Engineer: An arginine juts from a helix of our target, small ribosomal subunit protein uS15, into the light-chain loops of an antibody Fv.

The target sequence is: MTMTKAKKKEVIEKVSAGPNDTGSSSSQVALLTERIQYLSKHLTNNPKDNSSKRGLSLLISKRKSLLSYLERTNKEEYQKLIKQLGLRK

The starting Fv is: VH: QVQLQESGPGLVKPSETLSLTCTVSGFTGDFRDDHWVRQAPGKGLEWLGVIFNGVLPVYNTPFTSRLTISVDTSKNQFSLKLSSVTAADTAVYYCARESIGLLDHWGQGTLVTVSS VL: EIVLTQSPDFQSVTPKEKVTITCRASQSISRLLHWYQQKPDQSPKLLIKHADVLESGIPSRFSGSGSGTDFTLTINSLEAEDAATYYCQQYSTLPFTFGQGTKLEIK

Here is the predicted structure of the unmutated complex.
Amino acid sequence: MTMTKAKKKEVIEKVSAGPNDTGSSSSQVALLTERIQYLSKHLTNNPKDNSSKRGLSLLISKRKSLLSYLERTNKEEYQKLIKQLGLRK
Amino acid sequence: QVQLQESGPGLVKPSETLSLTCTVSGFTGDFRDDHWVRQAPGKGLEWLGVIFNGVLPVYNTPFTSRLTISVDTSKNQFSLKLSSVTAADTAVYYCARESIGLLDHWGQGTLVTVSS
Amino acid sequence: EIVLTQSPDFQSVTPKEKVTITCRASQSISRLLHWYQQKPDQSPKLLIKHADVLESGIPSRFSGSGSGTDFTLTINSLEAEDAATYYCQQYSTLPFTFGQGTKLEIK
């Protein structure tokens, strides 16, 4: 699953203090969220694509691990991030 | 507030298909992972499966040949079908919504009895 | 598949007593484990998330600990309303799995 360089930058800027903040847990969650959305839309139209199913499962698991870690270690940033990404309870 | 409600027949004959629907209301997020969990009378919780983002079902191993989880996004519903049921499938069936790794919203549960 | 084994299966307890329930995973799950409480005729209720984070609205007498394969739910100074069945659940690897449950009853 490939995002353009420009799209990656846009996604990172949405959740970070600057366009060069590519390594933070929040940036990684944002990028994973975009990839998950893309694969989900793809699978709606291609429900038998097993390679994409495996890819989506891995991305979901990785995002959950990062969000668990973030909620444990930085609750304020976690709450900001889920609001910014529309992942609210 | 997110609310979930199970619906469907409370009695199913052996060898037939158990079919339940969960109606979800009050949700405002972009992502949803919807689960089915059951509990036989006097027994523990058994995770049946999930449908991630309304598109990717994953089933617990004993159920992979009998279980189907599907979504109707136009009605905010997701469904369970369990084929070839026996008395061992008698249980309270819960639907639950995962919010970012947590099963934090559960339906009230509906008892399904498999009996002749 | 990851098997969760709880101990004990059942415990008769006295109010104000400290209670410890354990959950052992068949392989490392890091801290990716939740604890639920289920009272009779009710749906399960989340108590502890991520092994050791108390859910909002849950009394502070509940706490969780552990990492890897060994996890503990502790109730400091048990109250009568804590009579319930407790389940651990892992979310490290699909399929999600629950422990078999620990039932607490008041003496």

Analyst: That is R72. Target residues carry no prefix, while H: and L: mark the binder's heavy and light chains, each numbered sequentially. Everything said here about structures and binding is computed, not measured.

Engineer: The first candidate combines H:F31→P in CDR-H1 with H:F52→Y in CDR-H2. How does it fare?

Analyst: It outperforms the start in silico and becomes the running best. Proline gives up the phenylalanine's packing against T33, Q37 and L87. The tyrosine keeps I60 and also rests against K64, hydrogen bonding to it, while H:I100 trades I82 for Y78. The added hydroxyl may help, but neither substitution is tested alone.

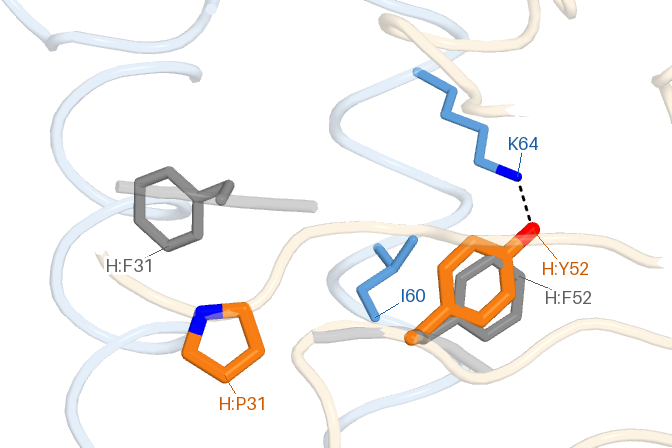
H:F31→P and H:F52→Y with I60 and K64, old side chains in gray, new ones in orange and target residues in blue. In every panel, a dashed line is a polar contact in that particular model; a bond that most other predictions lack is treated as absent in the text.

Engineer: What about L:L32→H in CDR-L1?

Analyst: It ranks about level, so leucine stays. Either side chain only grazes S65 and S68, which may be why the added polarity matters little.

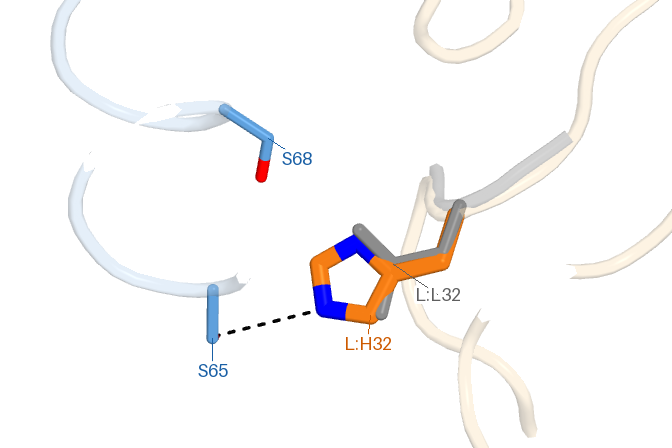
L:L32→H beside S65 and S68.

Engineer: And H:L56→N in CDR-H2 with H:G101→W in CDR-H3?

Analyst: The calculation strongly disfavors the pair. The leucine lay against K53, L56 and S57, and the glycine skimmed K64. The candidate has no reliable docking arrangement, so its contacts are unknown. Lost hydrophobic packing or a crowded loop could be responsible.

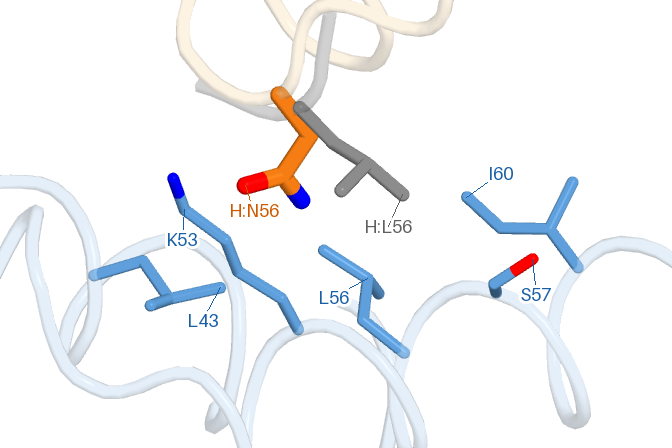
H:L56→N overlaid on the earlier pose, with L43, K53, L56, S57 and I60.

Engineer: Next is H:V55→F in CDR-H2 with L:F96→E in CDR-L3.

Analyst: This ranks lower than the running best. The larger side chain at H:55 keeps S40 and L43 but exchanges T44 for L56. The glutamate forms a salt bridge with K64, which L:F96 hardly reached, yet H:Y52 loses its hold on that lysine. One partner for K64 may be displacing another, though the added bulk could also be the cost.

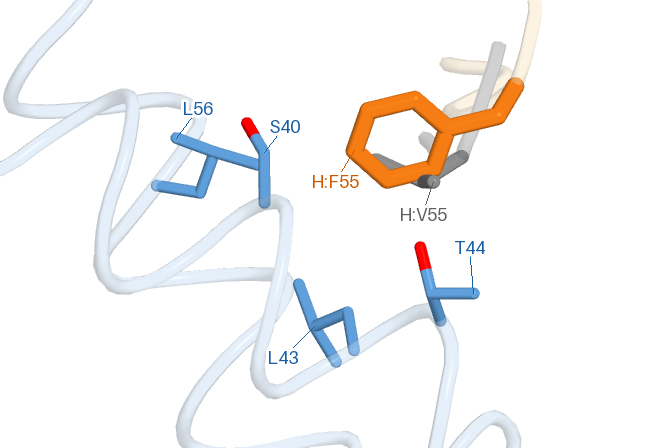
H:V55→F among S40, L43, T44 and L56.

Engineer: What does H:R32→A do in CDR-H1?

Analyst: The ranking hardly moves, and the arginine is kept. Alanine loses a hydrogen bond to the backbone of K89, suggesting that this bond at the target's very end is worth little.

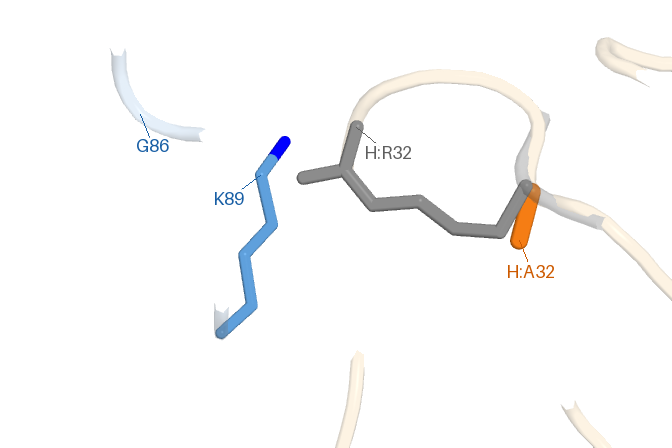
H:R32→A near G86 and K89.

Engineer: How about L:Y91→F in CDR-L3?

Analyst: It is expected to reduce affinity. Tyrosine sits against S68, whereas phenylalanine finds no lasting contact. Packing also lapses between H:V55 and L43, and from L:K49 and L:H50 to E71. Only a hydroxyl is removed, so I infer that it helps seat the ring on this polar stretch of helix.

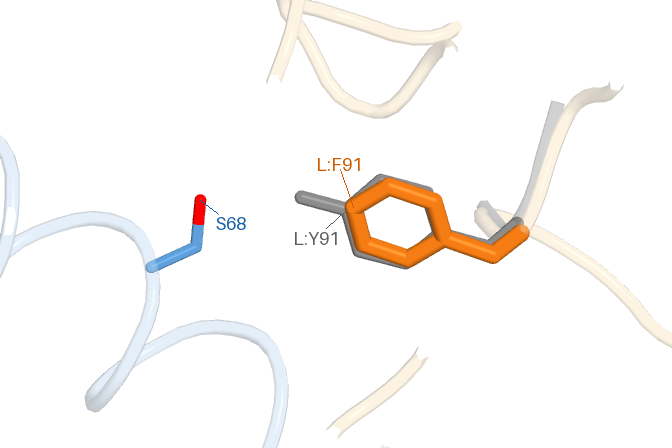
L:Y91→F next to S68.

Engineer: And L:R31→F in CDR-L1?

Analyst: That ranks higher and is carried forward. The arginine touched R72, putting positive charges close together. Phenylalanine spreads across S68, Y69 and R72, and L:H50 gains a backbone hydrogen bond with R72, although H:F27 leaves K89. Relief of repulsion and broader packing are both plausible reasons.

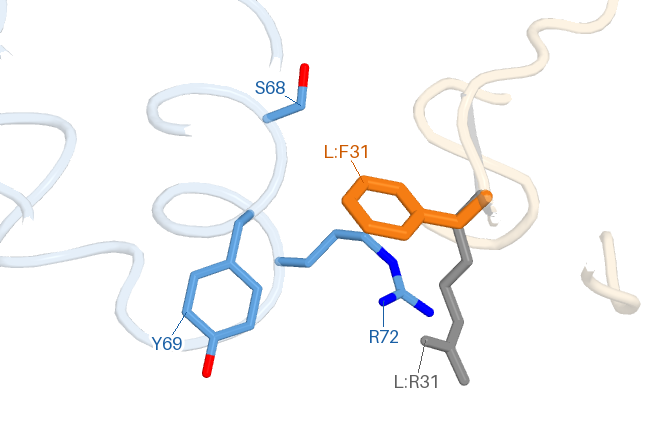
L:R31→F with S68, Y69 and R72.

Engineer: Now take H:V55→A, H:S99→N, L:F31→M and L:L32→W together.

Analyst: They underperform badly in silico. Previously, H:V55 covered S40, L43 and T44, and L:F31 covered S68, Y69 and R72. H:S99 in CDR-H3 only brushed K89, as L:L32 did S65 and S68. The candidate cannot be placed with confidence. Trimming the valine, losing the phenyl ring or inserting a bulky tryptophan might each spoil the fit.

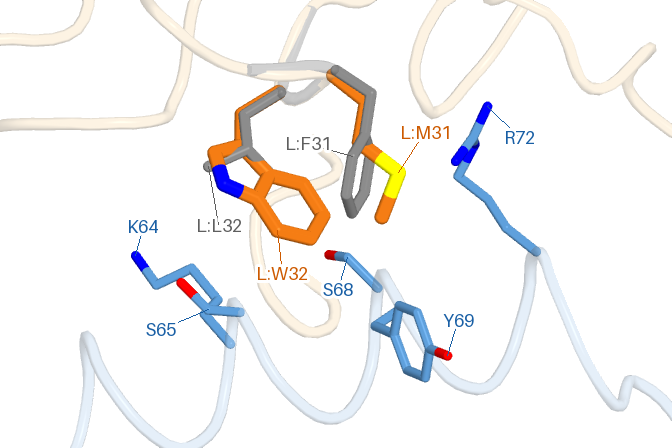
L:F31→M and L:L32→W overlaid on the earlier pose, with K64, S65, S68, Y69 and R72.

Engineer: What follows from H:P31→E and H:D33→Y in CDR-H1, H:D104→P in CDR-H3 and L:D52→S in CDR-L2?

Analyst: The set is favored by the calculation and becomes the running best. Neither old CDR-H1 residue had a consistent partner. Now H:E31 makes a salt bridge with R63, hydrogen bonds to Q37 and leans on L87, while H:Y33 meets I60 and hydrogen bonds to R63. Nearby, H:D30 regains a backbone hydrogen bond with G86, and H:I100 picks up L87.

In exchange, the proline drops a salt bridge with K89, and the serine replaces one with R72 by a hydrogen bond. K64 loses its bond to H:Y52 and its packing with H:I100. Engaging R63 may outweigh these losses, but the credit belongs to the whole set.

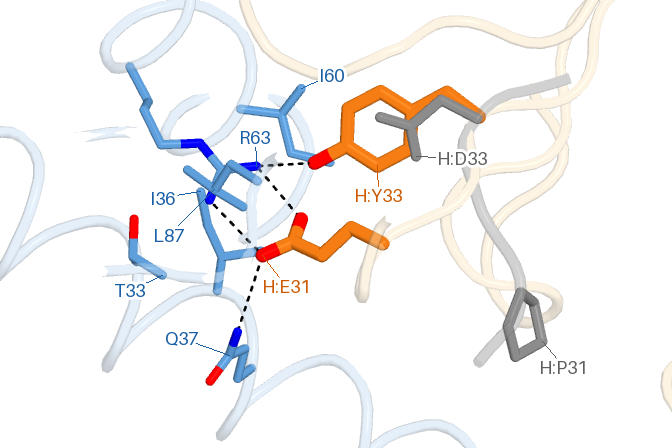
H:P31→E and H:D33→Y with T33, I36, Q37, I60, R63 and L87.

Engineer: Consider H:Y33→R, H:I100→M, L:F31→Y and L:S52→Y.

Analyst: That candidate ranks far lower. No dependable pose emerges to show what becomes of the old contacts: H:Y33 with I60 and R63, H:I100 with L67 and L87, and the light-chain pair around R72. An arginine near R63 and K64 could be repelled, but the other substitutions remain suspects.

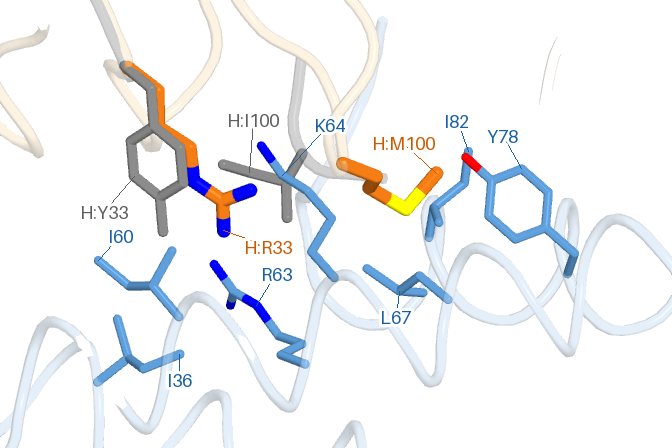
H:I100→M and H:Y33→R overlaid on the earlier pose, with I60, R63, K64, L67, Y78 and I82.

Engineer: What of H:L56→F with L:V53→R in CDR-L2?

Analyst: A large drop in affinity is expected. Phenylalanine meets the same K53, L56 and S57 as leucine. Arginine keeps the valine's contact with R72 but brings its charge near K75. Repulsion may contribute, though such similar contacts do not explain the size of the drop.

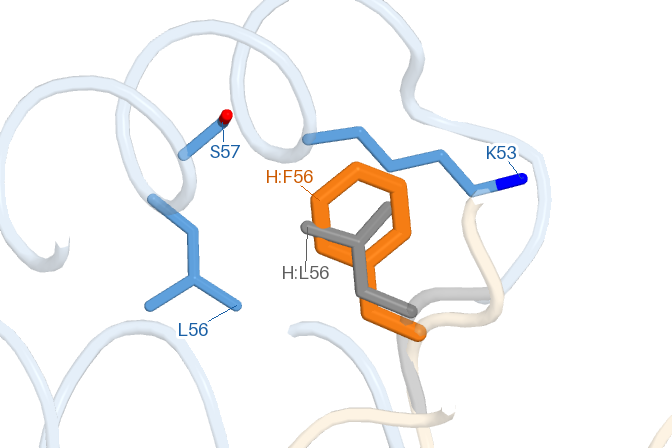
H:L56→F against K53, L56 and S57.

Engineer: And H:P57→T in CDR-H2 with H:L102→R in CDR-H3?

Analyst: The calculation has no real preference, so neither is adopted. H:57 has no regular partner either way. Where leucine scarcely reached E71, arginine forms a salt bridge with it and hydrogen bonds to Y78, while H:I100 shifts from L87 to K64. The cost of stripping water from the charges may cancel the new bonds.

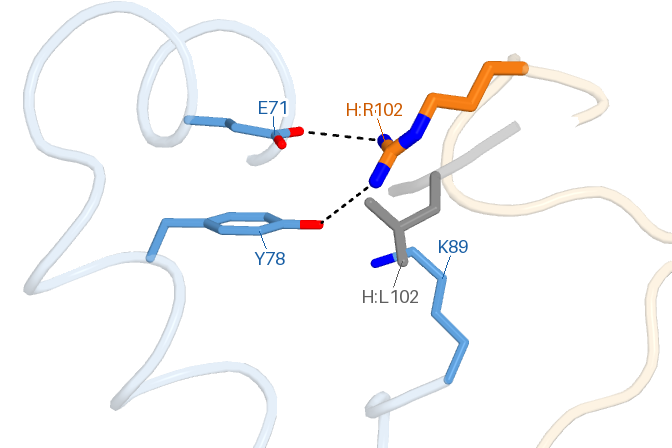
H:L102→R with E71, Y78 and K89.

Engineer: Suppose H:G101→W comes with H:G29→Y in CDR-H1.

Analyst: The pair underperforms in silico. The glycines had little or no contact, and now both rings lie against L87 and R88, with tryptophan also reaching I82. However, H:D30 loses its packing and backbone hydrogen bond with G86. The loops may need glycine's small size or flexibility more than extra surface.

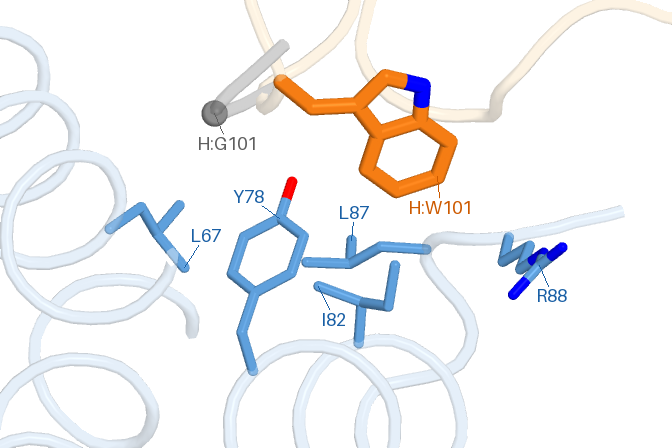
H:G101→W among L67, Y78, I82, L87 and R88.

Engineer: What happens with H:Y33→D alone, restoring the starting residue?

Analyst: It roughly ties with the running best, which keeps its tyrosine. Contacts with I60 and R63 disappear and L:Y91 leaves K64, but H:Y52 recovers its packing and hydrogen bond there. This suggests that H:Y33 is not essential to the gain of the set it arrived in.

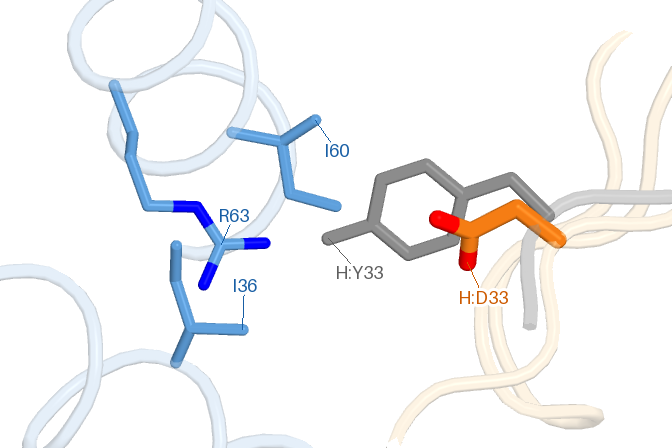
H:Y33→D near I36, I60 and R63.

Engineer: How do H:T28→S and H:Y33→E in CDR-H1 fare with H:S99→A and H:G101→S in CDR-H3?

Analyst: Predicted affinity is about unchanged, and the running best stands. Glutamate swaps I60 and R63 for a salt bridge with K64, H:S101 makes a backbone hydrogen bond with Y78, and H:L102 settles against K64, L67 and S68. Meanwhile H:28 loses a faint touch on K89, H:99 its bond to the R88 backbone, H:D30 its hold on G86, and H:E31 its packing with L87. Gains and losses appear to balance.

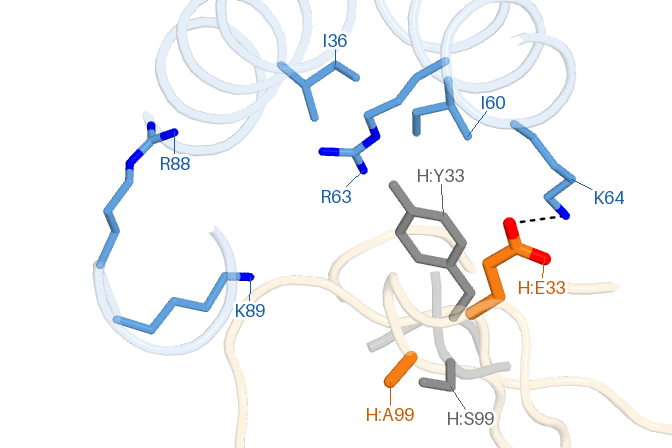
H:Y33→E and H:S99→A with I60, R63, K64, R88 and K89.

Engineer: Which design comes out best overall?

Analyst: The one carrying H:F31→E, H:D33→Y, H:F52→Y, H:D104→P, L:R31→F and L:D52→S. It ranks far higher than the start, and its interface is predicted with confidence.

Its sequence is: VH: QVQLQESGPGLVKPSETLSLTCTVSGFTGDERYDHWVRQAPGKGLEWLGVIYNGVLPVYNTPFTSRLTISVDTSKNQFSLKLSSVTAADTAVYYCARESIGLLPHWGQGTLVTVSS VL: EIVLTQSPDFQSVTPKEKVTITCRASQSISFLLHWYQQKPDQSPKLLIKHASVLESGIPSRFSGSGSGTDFTLTINSLEAEDAATYYCQQYSTLPFTFGQGTKLEIK

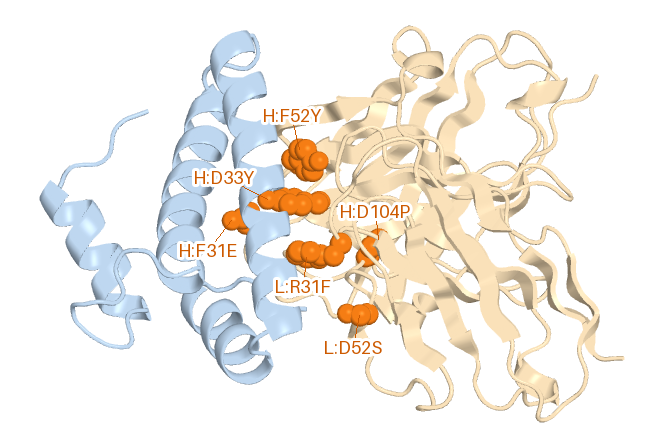
The whole final complex, with the target in pale blue, the binder in pale orange and side chains that differ from the start as orange spheres.

Engineer: So what does this target want from a binder?

Analyst: The predictions favor neutral packing around R72 and acidic partners for R63 and K64. On the light chain, that means phenylalanine over arginine at L:31 and tyrosine over phenylalanine at L:91 beside S68, both supported by single substitutions. L:K49 and L:H50 supply polar partners for E71.

On the heavy chain, the favored design pairs H:E31 with R63 and H:E98 with K64, sets the ring of H:Y52 on I60, and hydrogen bonds H:N53 to S40 and the H:D30 backbone to G86. Aliphatic side chains do much of the remaining packing: H:V55 on L43, H:L56 on the target's L56, and H:I100 on L67 and L87. H:33 accepts tyrosine or an acid.

The predictions lean against positive charge near R63, R72 or K75, resizing H:V55, replacing H:L56, and large rings at H:G29 and H:G101, though most of that evidence comes from combined substitutions. An extra salt bridge does not reliably raise the ranking, so weigh each new contact against what it displaces.